Mutating a minibinder against a bacterial DUF5615 protein

The target is a DUF5615 domain-containing protein from bacteria.

Target sequence: MKFLVDVGVGKKVETWLKENGFDVLSVRDIDSRAKDSQILRWAVDQQRIMITMDKDFGELVYNTGMHHAGVLILRLEDADSDTKVEVTKKILTEYHDRIESHFCVFQGGRLRIRG

Starting binder sequence: MPKGLRRRDRRLIRRQKREIKRDLRALLEEAEGFTDEDPDLAWEKLWQIGDYNLNKYKPKLSSPEAHTEAVQVLFEEGVKFLDAYDELMRRKRQ

In silico complex, binder last:
């Protein structure tokens, strides 16, 4: 499983993913000022699951119709870095086989999966 | 509402918004009867309502900017619905 991690998700999530054997690219390391459309294109071109806190990626995915490798939107109110790591771990532990190529929203303690 | 949209597109998007708000309010009222045994039912119905609404309005809009606004309306209202639905389910579990 390959990931592209948006700046707002944070370095602890990136580190946890790398330490657990996942192929991770960080938007911060490529271009922290990249437009959302460019970030989505990178994820699609490299077949990476996009992880973001920004709900506006959902409308971008829907509007463009791009065949993505997966999009995870984390809707976490005032979450610290440790909480973001625990949510990411929960998602990968409980939903590992259901997230590739799917649009997913984590909110209210649950992962919602389209498709 | 973005500046520069044609008057007709603005009217259509206002009507689109009223319709999706009405439909999502009705879904929230219906959800008062949902049980925990079908936790994804509201999510599935939300997408059905949103797809129907966008398919109705998107072909009538005259520019890419208007299409973007129509999609933004649906996602903004969808997020509000999900927040309200999660609060409803939380209260029912007291």
């Amino acid at each position: 499983m390959k990931f592209l991690v948006d700046v707002g998700v944070g370095k602890k999530v990136e580190t946890w993913l790398k330490e657990n054997g996942f192929d991770v690219l960080s938007v911060r390391d490529i271009d922290s000022r990249a437009k959302d459309s460019q970030i989505l294109r990178w994820a699609v071109d490299q077949q990476r699951i996009m992880i973001t806190m920004d709900k506006d990626f959902g409308e971008l995915v829907y509007n463009t119709g791009m065949h993505h490798a997966g999009v995870l939107i984390l809707r976490l109110e005032d979450a610290d870095s440790d909480t973001k790591v625990e949510v990411t771990k929960k998602i990968l532990t409980e939903y590992h086989d259901r997230i590739e190529s799917h649009f997913c929203v984590f909110q209210g303690g649950r992962l919602r999966i389209r498709g | 509402m973005p500046k520069g949209l044609r008057r007709r597109d603005r009217r259509l998007i206002r009507r689109q918004k009223r319709e999706i708000k009405r439909d999502l309010r009705a879904l929230l009222e219906e959800a008062e009867g949902f049980t925990d045994e079908d936790p994804d039912l509201a999510w599935e119905k939300l997408w059905q309502i949103g797809d129907y609404n966008l398919n109705k309005y998107k072909p009538k809009l005259s520019s890419p900017e208007a299409h973007t606004e129509a999609v933004q309306v649906l996602f903004e209202e969808g997020v509000k619905f999900l927040d309200a639905y999660d609060e409803l389910m939380r209260r029912k579990r007291q």

Every structure and outcome here comes from computation, and none is an experimental measurement.

Mutant 1. The starting binder is the current lead, and it cannot be placed reliably on the target, so its contacts are unknown. What does Y85W, a larger aromatic ring in its helix 3, do?

Result: The mutation is predicted to be neutral and is not kept. The binder's placement stays uncertain.

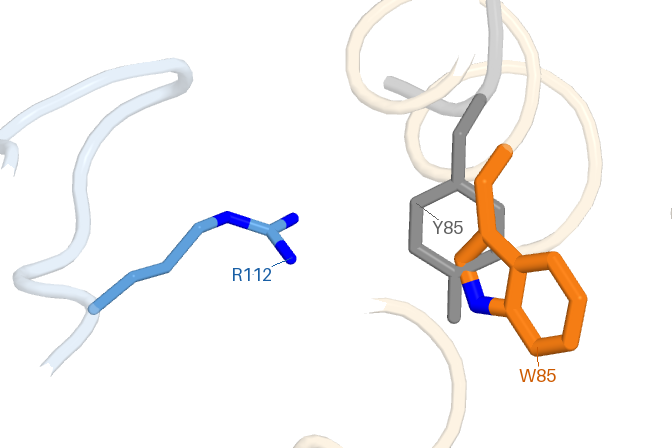
Y85W with target Arg112, showing the old side chain in gray, the new one in orange and the target in blue. Each close-up shows one of several predicted models, with close polar atoms joined by dashes; the description keeps to bonds found in a majority of the models.

Mutant 2. Binder Trp47, in helix 2, has no assignable partners. How does the smaller ring of W47Y fare?

Result: Predicted binding is weaker, and the lead stands. There is no dependable structure to explain why.

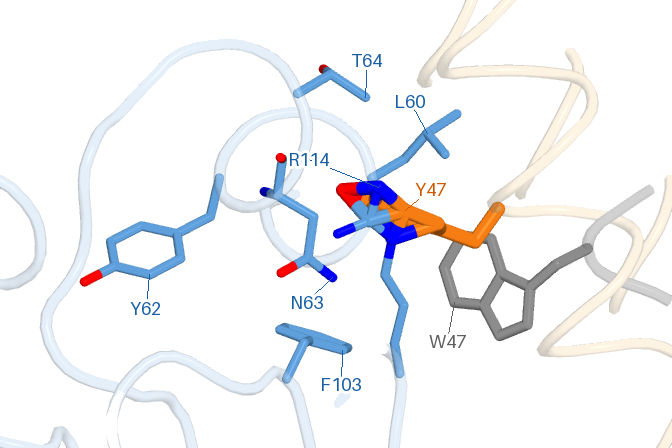
W47Y with target Tyr62, Asn63, Phe103 and Arg114.

Mutant 3. What if W47M puts a flexible chain in helix 2 while Q72K adds a positive charge to helix 3? Neither original residue has known contacts.

Result: The pair is predicted to be deleterious and is dropped. The complex remains ill-defined, and this comparison alone cannot separate the two mutations.

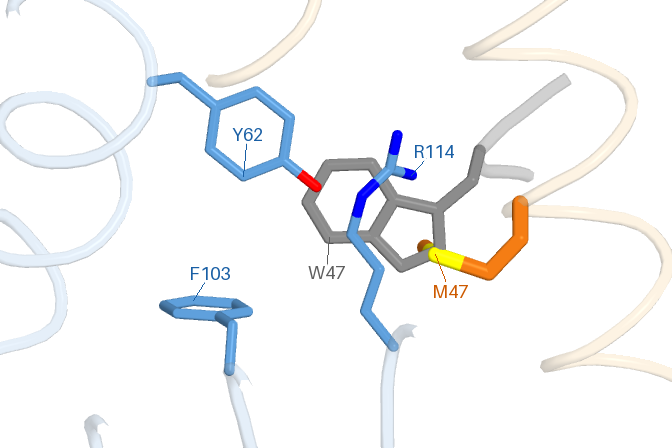
W47M with target Tyr62, Phe103 and Arg114.

Mutant 4. The partners of binder Phe75, in helix 3, are also unknown. What happens when F75V trades its ring for a small branched side chain?

Result: This mutant is predicted to bind worse and is set aside. Lost hydrophobic surface may be responsible, though no reliable model shows it.

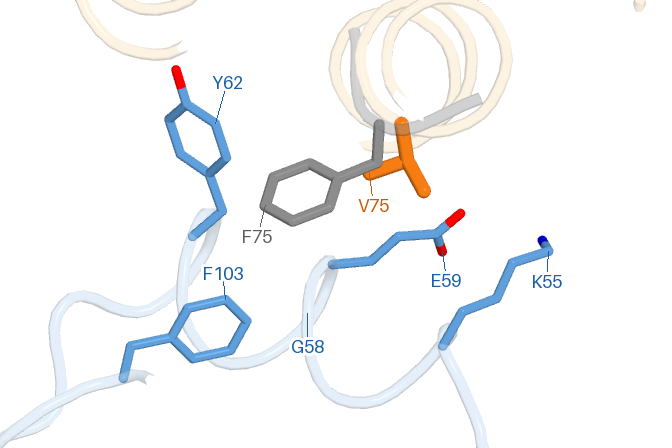
F75V with target Gly58, Glu59, Tyr62 and Phe103.

Mutant 5. With the lead's contacts still undefined, what comes of combining W47E, an acid in helix 2, with Q72W, a bulky ring in helix 3?

Result: Predicted binding weakens, so neither is kept. No clear docking arrangement emerges, and either mutation could be at fault.

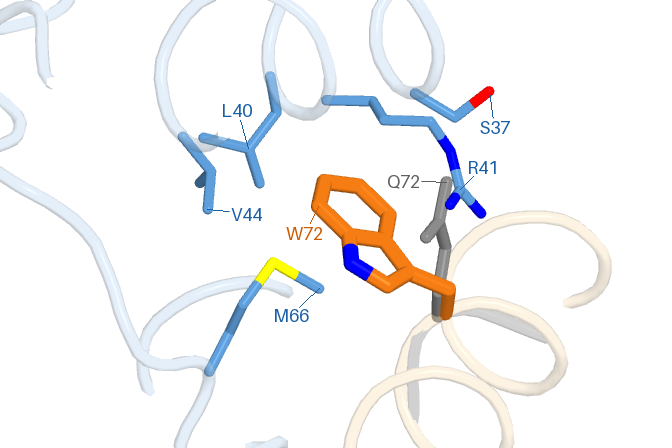
Q72W with target Ser37, Leu40, Arg41, Val44 and Met66, the old binder superimposed on the new pose.

Mutant 6. R7E reverses a charge in helix 1, and D40A removes one in helix 2, both at positions without known partners. What is their joint effect?

Result: Together they are predicted to be deleterious, and the lead is unchanged. The modelled complex is too uncertain to suggest a cause.

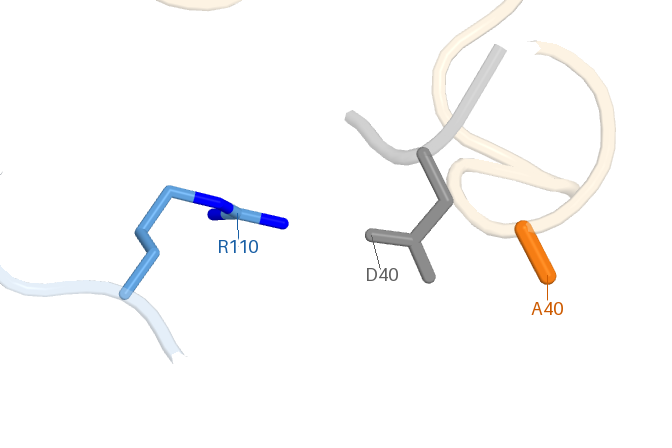
D40A with target Arg110.

Mutant 7. D40E keeps the charge of binder Asp40, in helix 2, and adds a methylene group. With no contacts to go on, would you expect a difference?

Result: The mutant is predicted to bind worse and is discarded. Its placement is unresolved, leaving the loss unexplained.

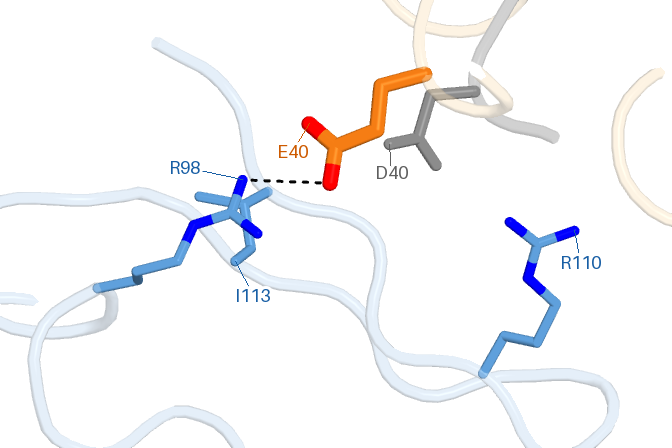
D40E with target Arg98, Arg110 and Ile113.

Mutant 8. Binder Gln72, in helix 3, has no established partner. What does Q72K do alone?

Result: Predicted binding is far stronger, and this becomes the current lead. The binder now takes a well-defined position, with Lys72 lying against target Glu59. Charge attraction is a tempting explanation, but the model shows only packing, which does not account for so large a gain. Mutant 3 differs from this one only by W47M, so losing Trp47 appears to have been costly there.

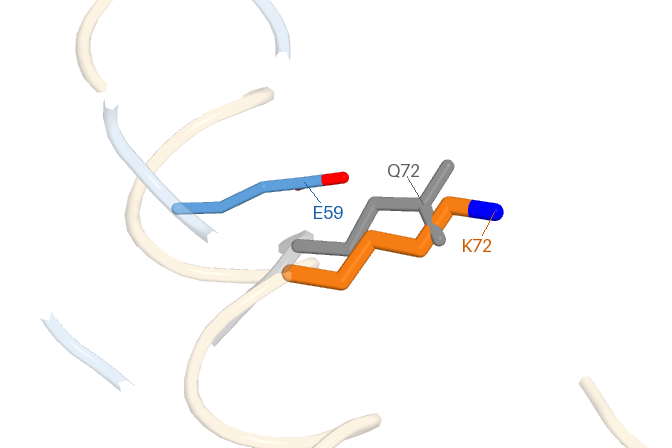
Q72K with target Glu59.

Mutant 9. In the current lead, Phe75 of helix 3 rests on Gly58, Glu59 and Tyr62 of a target helix. How does F75K fare?

Result: It is predicted to be strongly deleterious, so Phe75 stays. The binder loses its defined placement. Glycine leaves room for a ring to lie close against a helix, and neither lysine nor the valine of mutant 4 is likely to cover that patch as well.

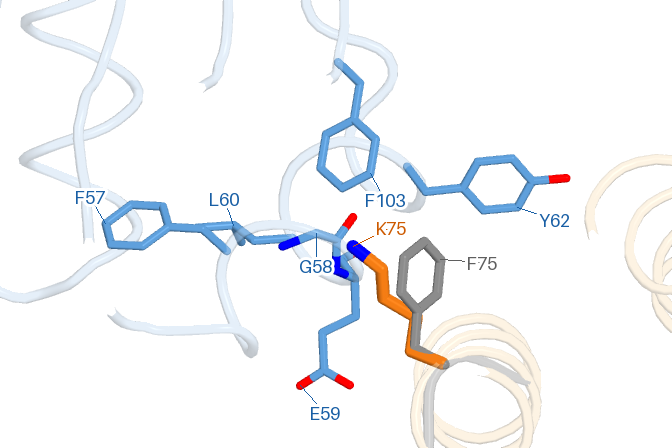
F75K with target Gly58, Glu59, Tyr62 and Phe103, the mutant superimposed on the earlier design's pose.

Mutant 10. Binder Trp43, in helix 2, contacts target Val105, Arg112, Ile113 and Arg114 and hydrogen-bonds to the Ile113 backbone. What follows from W43Y?

Result: Predicted binding is much weaker, and the lead is retained. The mutant cannot be positioned with confidence. Tyrosine probably cannot both cover these target strands and reach the backbone as the indole ring and its NH do.

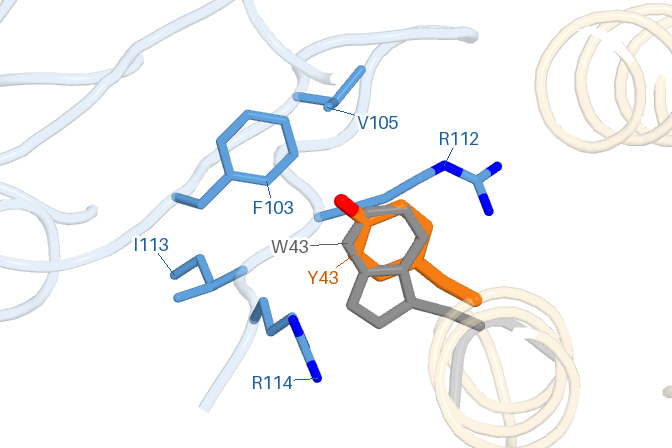
W43Y with target Val105, Arg112, Ile113 and Arg114.

Mutant 11. Binder Asp51, in helix 2, forms a hydrogen bond with target Tyr62 and a salt bridge with target Arg114. What is the effect of D51V?

Result: The mutant is predicted to bind far worse and is rejected. It has no reliable docked position. Valine can make neither polar interaction, which suggests that the carboxylate helps hold the binder in place.

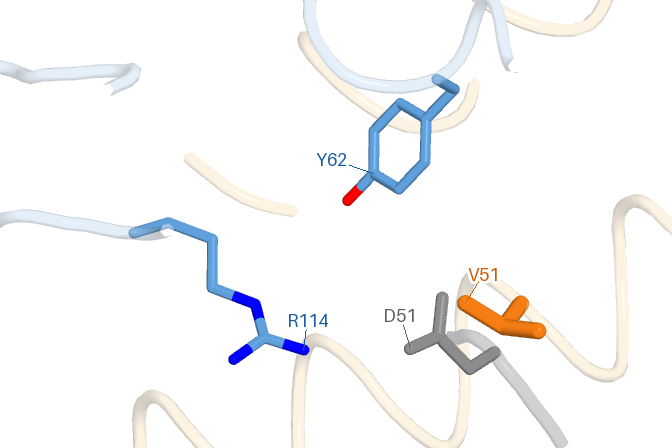
D51V with target Tyr62 and Arg114.

Mutant 12. Binder Val79, in helix 3, only grazes target Lys55 and Arg75. What happens with the much larger side chain of V79W?

Result: The mutation is predicted to be highly beneficial and joins Q72K in the current lead. Trp79 lies against target Lys55, Ile73, Arg75 and Val105, although binder Trp43 loses its contact with target Arg114. The indole probably fills space that valine left open, reaching hydrophobic strand residues between the long basic side chains.

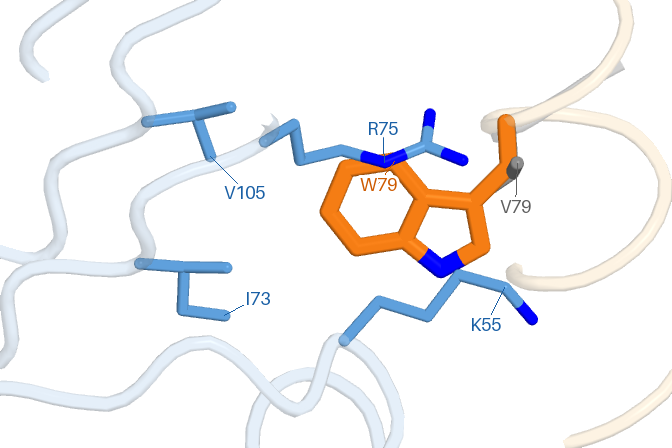
V79W with target Lys55, Ile73, Arg75 and Val105.

Mutant 13. What if W79Q replaces that ring, seated on target Lys55, Ile73, Arg75 and Val105, with a polar amide?

Result: Predicted binding is weaker, so Trp79 remains. Gln79 hydrogen-bonds to target Arg75 and Gln107, and new hydrogen bonds link binder Lys58 to target Asn63 and the binder's Asp51 backbone to target Tyr62. However, binder Asp83 loses its bonds to Arg75 and Gln107, and binder Pro39 no longer packs against target Arg110. The added hydrogen bonds apparently cannot repay these losses and the missing ring.

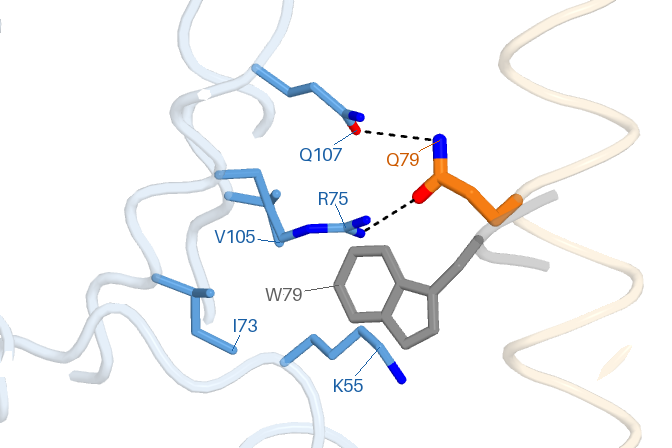
W79Q with target Lys55, Ile73, Arg75, Val105 and Gln107.

Mutant 14. Binder Lys72, in helix 3, leans on target Glu59. What does reversing its charge with K72E do?

Result: The reversal is predicted to be neutral, and the lead keeps Lys72. Glu72 still lies against Glu59 despite their like charges, while binder Pro39 loses its packing with target Arg110. Charge pairing is therefore unlikely to explain mutant 8, and the contacts do not reveal why glutamine fared worse.

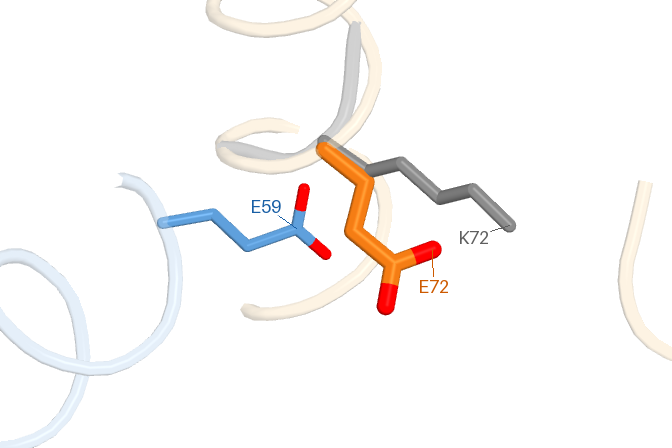
K72E with target Glu59.

Mutant 15. In the current lead, Trp47 of helix 2 sits against target Tyr62, Phe103 and Arg114. How does W47Y fare in this setting?

Result: It is predicted to be severely deleterious and is not adopted. Tyr47 retains only Arg114. Binder Trp43 also loses its packing with target Ile113, binder Asp51 its hydrogen bond to target Tyr62, and binder Leu82 its contact with target Arg112. The larger indole seems necessary to reach the target's aromatic rings and keep neighboring contacts seated.

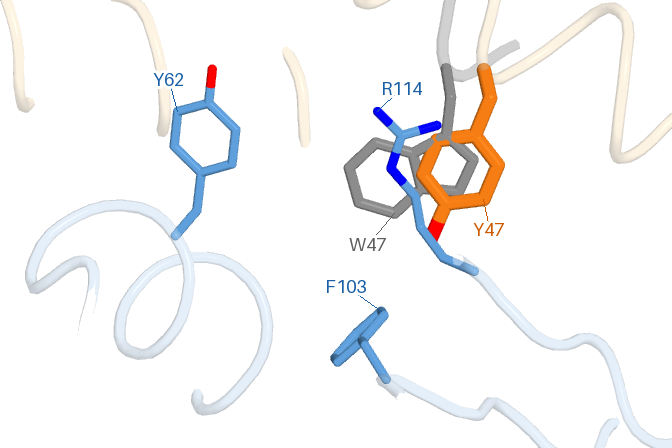
W47Y with target Tyr62, Phe103 and Arg114.

Mutant 16. The target partners of binder Trp47 include positively charged Arg114 as well as Tyr62 and Phe103. What comes of placing an acid there with W47D?

Result: Predicted binding is far weaker, and Trp47 stays. Asp47 touches Arg114 without forming a salt bridge. Again binder Trp43 stops packing against target Ile113, and binder Asp51 loses its bond to target Tyr62. As with tyrosine and methionine, the likely problem is the loss of a broad aromatic surface.

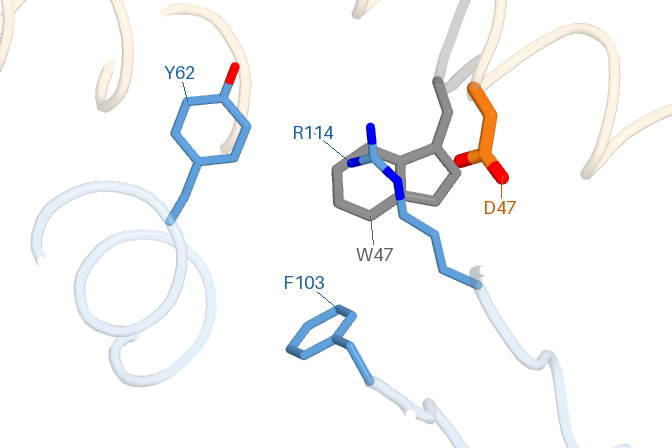
W47D with target Tyr62, Phe103 and Arg114.

Mutant 17. Binder Thr68, in helix 3, makes glancing contact with target Asn63. What is the effect of T68S, which keeps the hydroxyl and removes a methyl group?

Result: Predicted binding is essentially unchanged, and the lead stands. Ser68 brushes Asn63 just as lightly, so the methyl group probably contributes little.

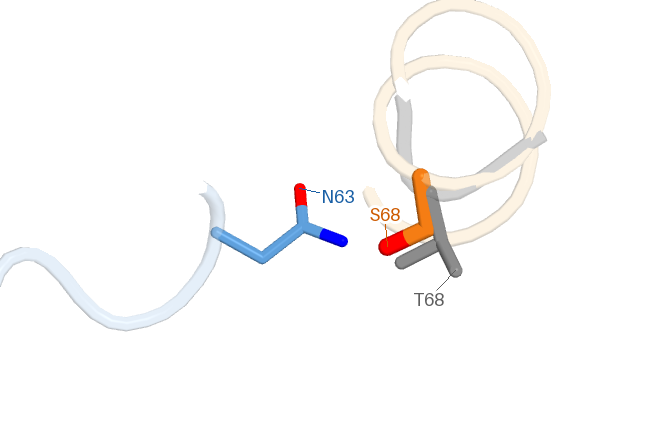
T68S with target Asn63.

Mutant 18. In helix 2, binder Pro39 touches target Arg110 and hydrogen-bonds to it through the backbone, while binder Leu54 rests on target Tyr62. What do P39D and L54H do together?

Result: The pair is predicted to be beneficial, and both enter the current lead. Asp39 lies against Arg110 and forms salt bridges with target Arg110 and Arg112, while His54 keeps the contact with Tyr62. The salt bridges are a plausible source of the gain, but neither mutation is tested alone, so neither can take the credit.

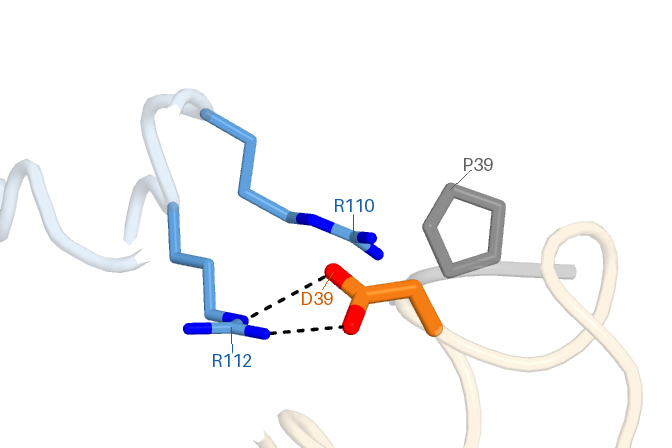
P39D with target Arg110 and Arg112.

The best design overall is mutant 18, which carries P39D, L54H, Q72K and V79W. It has a confidently modelled interface and is predicted to bind far better than the start.

Final binder sequence: MPKGLRRRDRRLIRRQKREIKRDLRALLEEAEGFTDEDDDLAWEKLWQIGDYNHNKYKPKLSSPEAHTEAVKVLFEEGWKFLDAYDELMRRKRQ

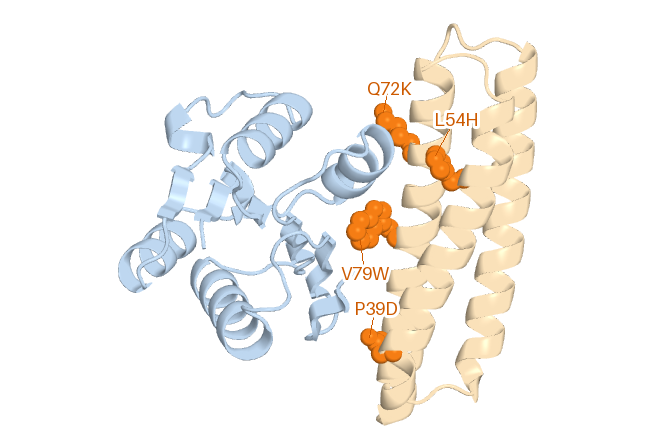
The final complex, with the target in pale blue, the binder in pale orange and side chains that differ from the start as orange spheres.

Against this target, the predictions favor large aromatic side chains on binder helices 2 and 3. Trp43 covers target Val105, Arg112 and Ile113 and bonds to the strand backbone, while Trp47 spans target Tyr62, Phe103 and Arg114. Phe75 lies on the target helix at Gly58, Glu59 and Tyr62, and Trp79 reaches target Ile73 and Val105 beside Lys55 and Arg75.

Around this core, the models favor acids facing the target's arginines. Binder Asp51, paired with target Arg114 and Tyr62, has the most direct support. Binder Asp36, Asp39, Asp83 and Asp86 also form salt bridges in the final model, though their separate contributions are untested. At binder position 72, lysine is strongly preferred to glutamine, yet glutamate serves about as well as lysine. Position 68 accepts threonine or serine.

The predictions argue against shrinking the core aromatics, even from tryptophan to tyrosine, against exchanging them for polar or charged residues, and against replacing Asp51 with a nonpolar side chain such as valine.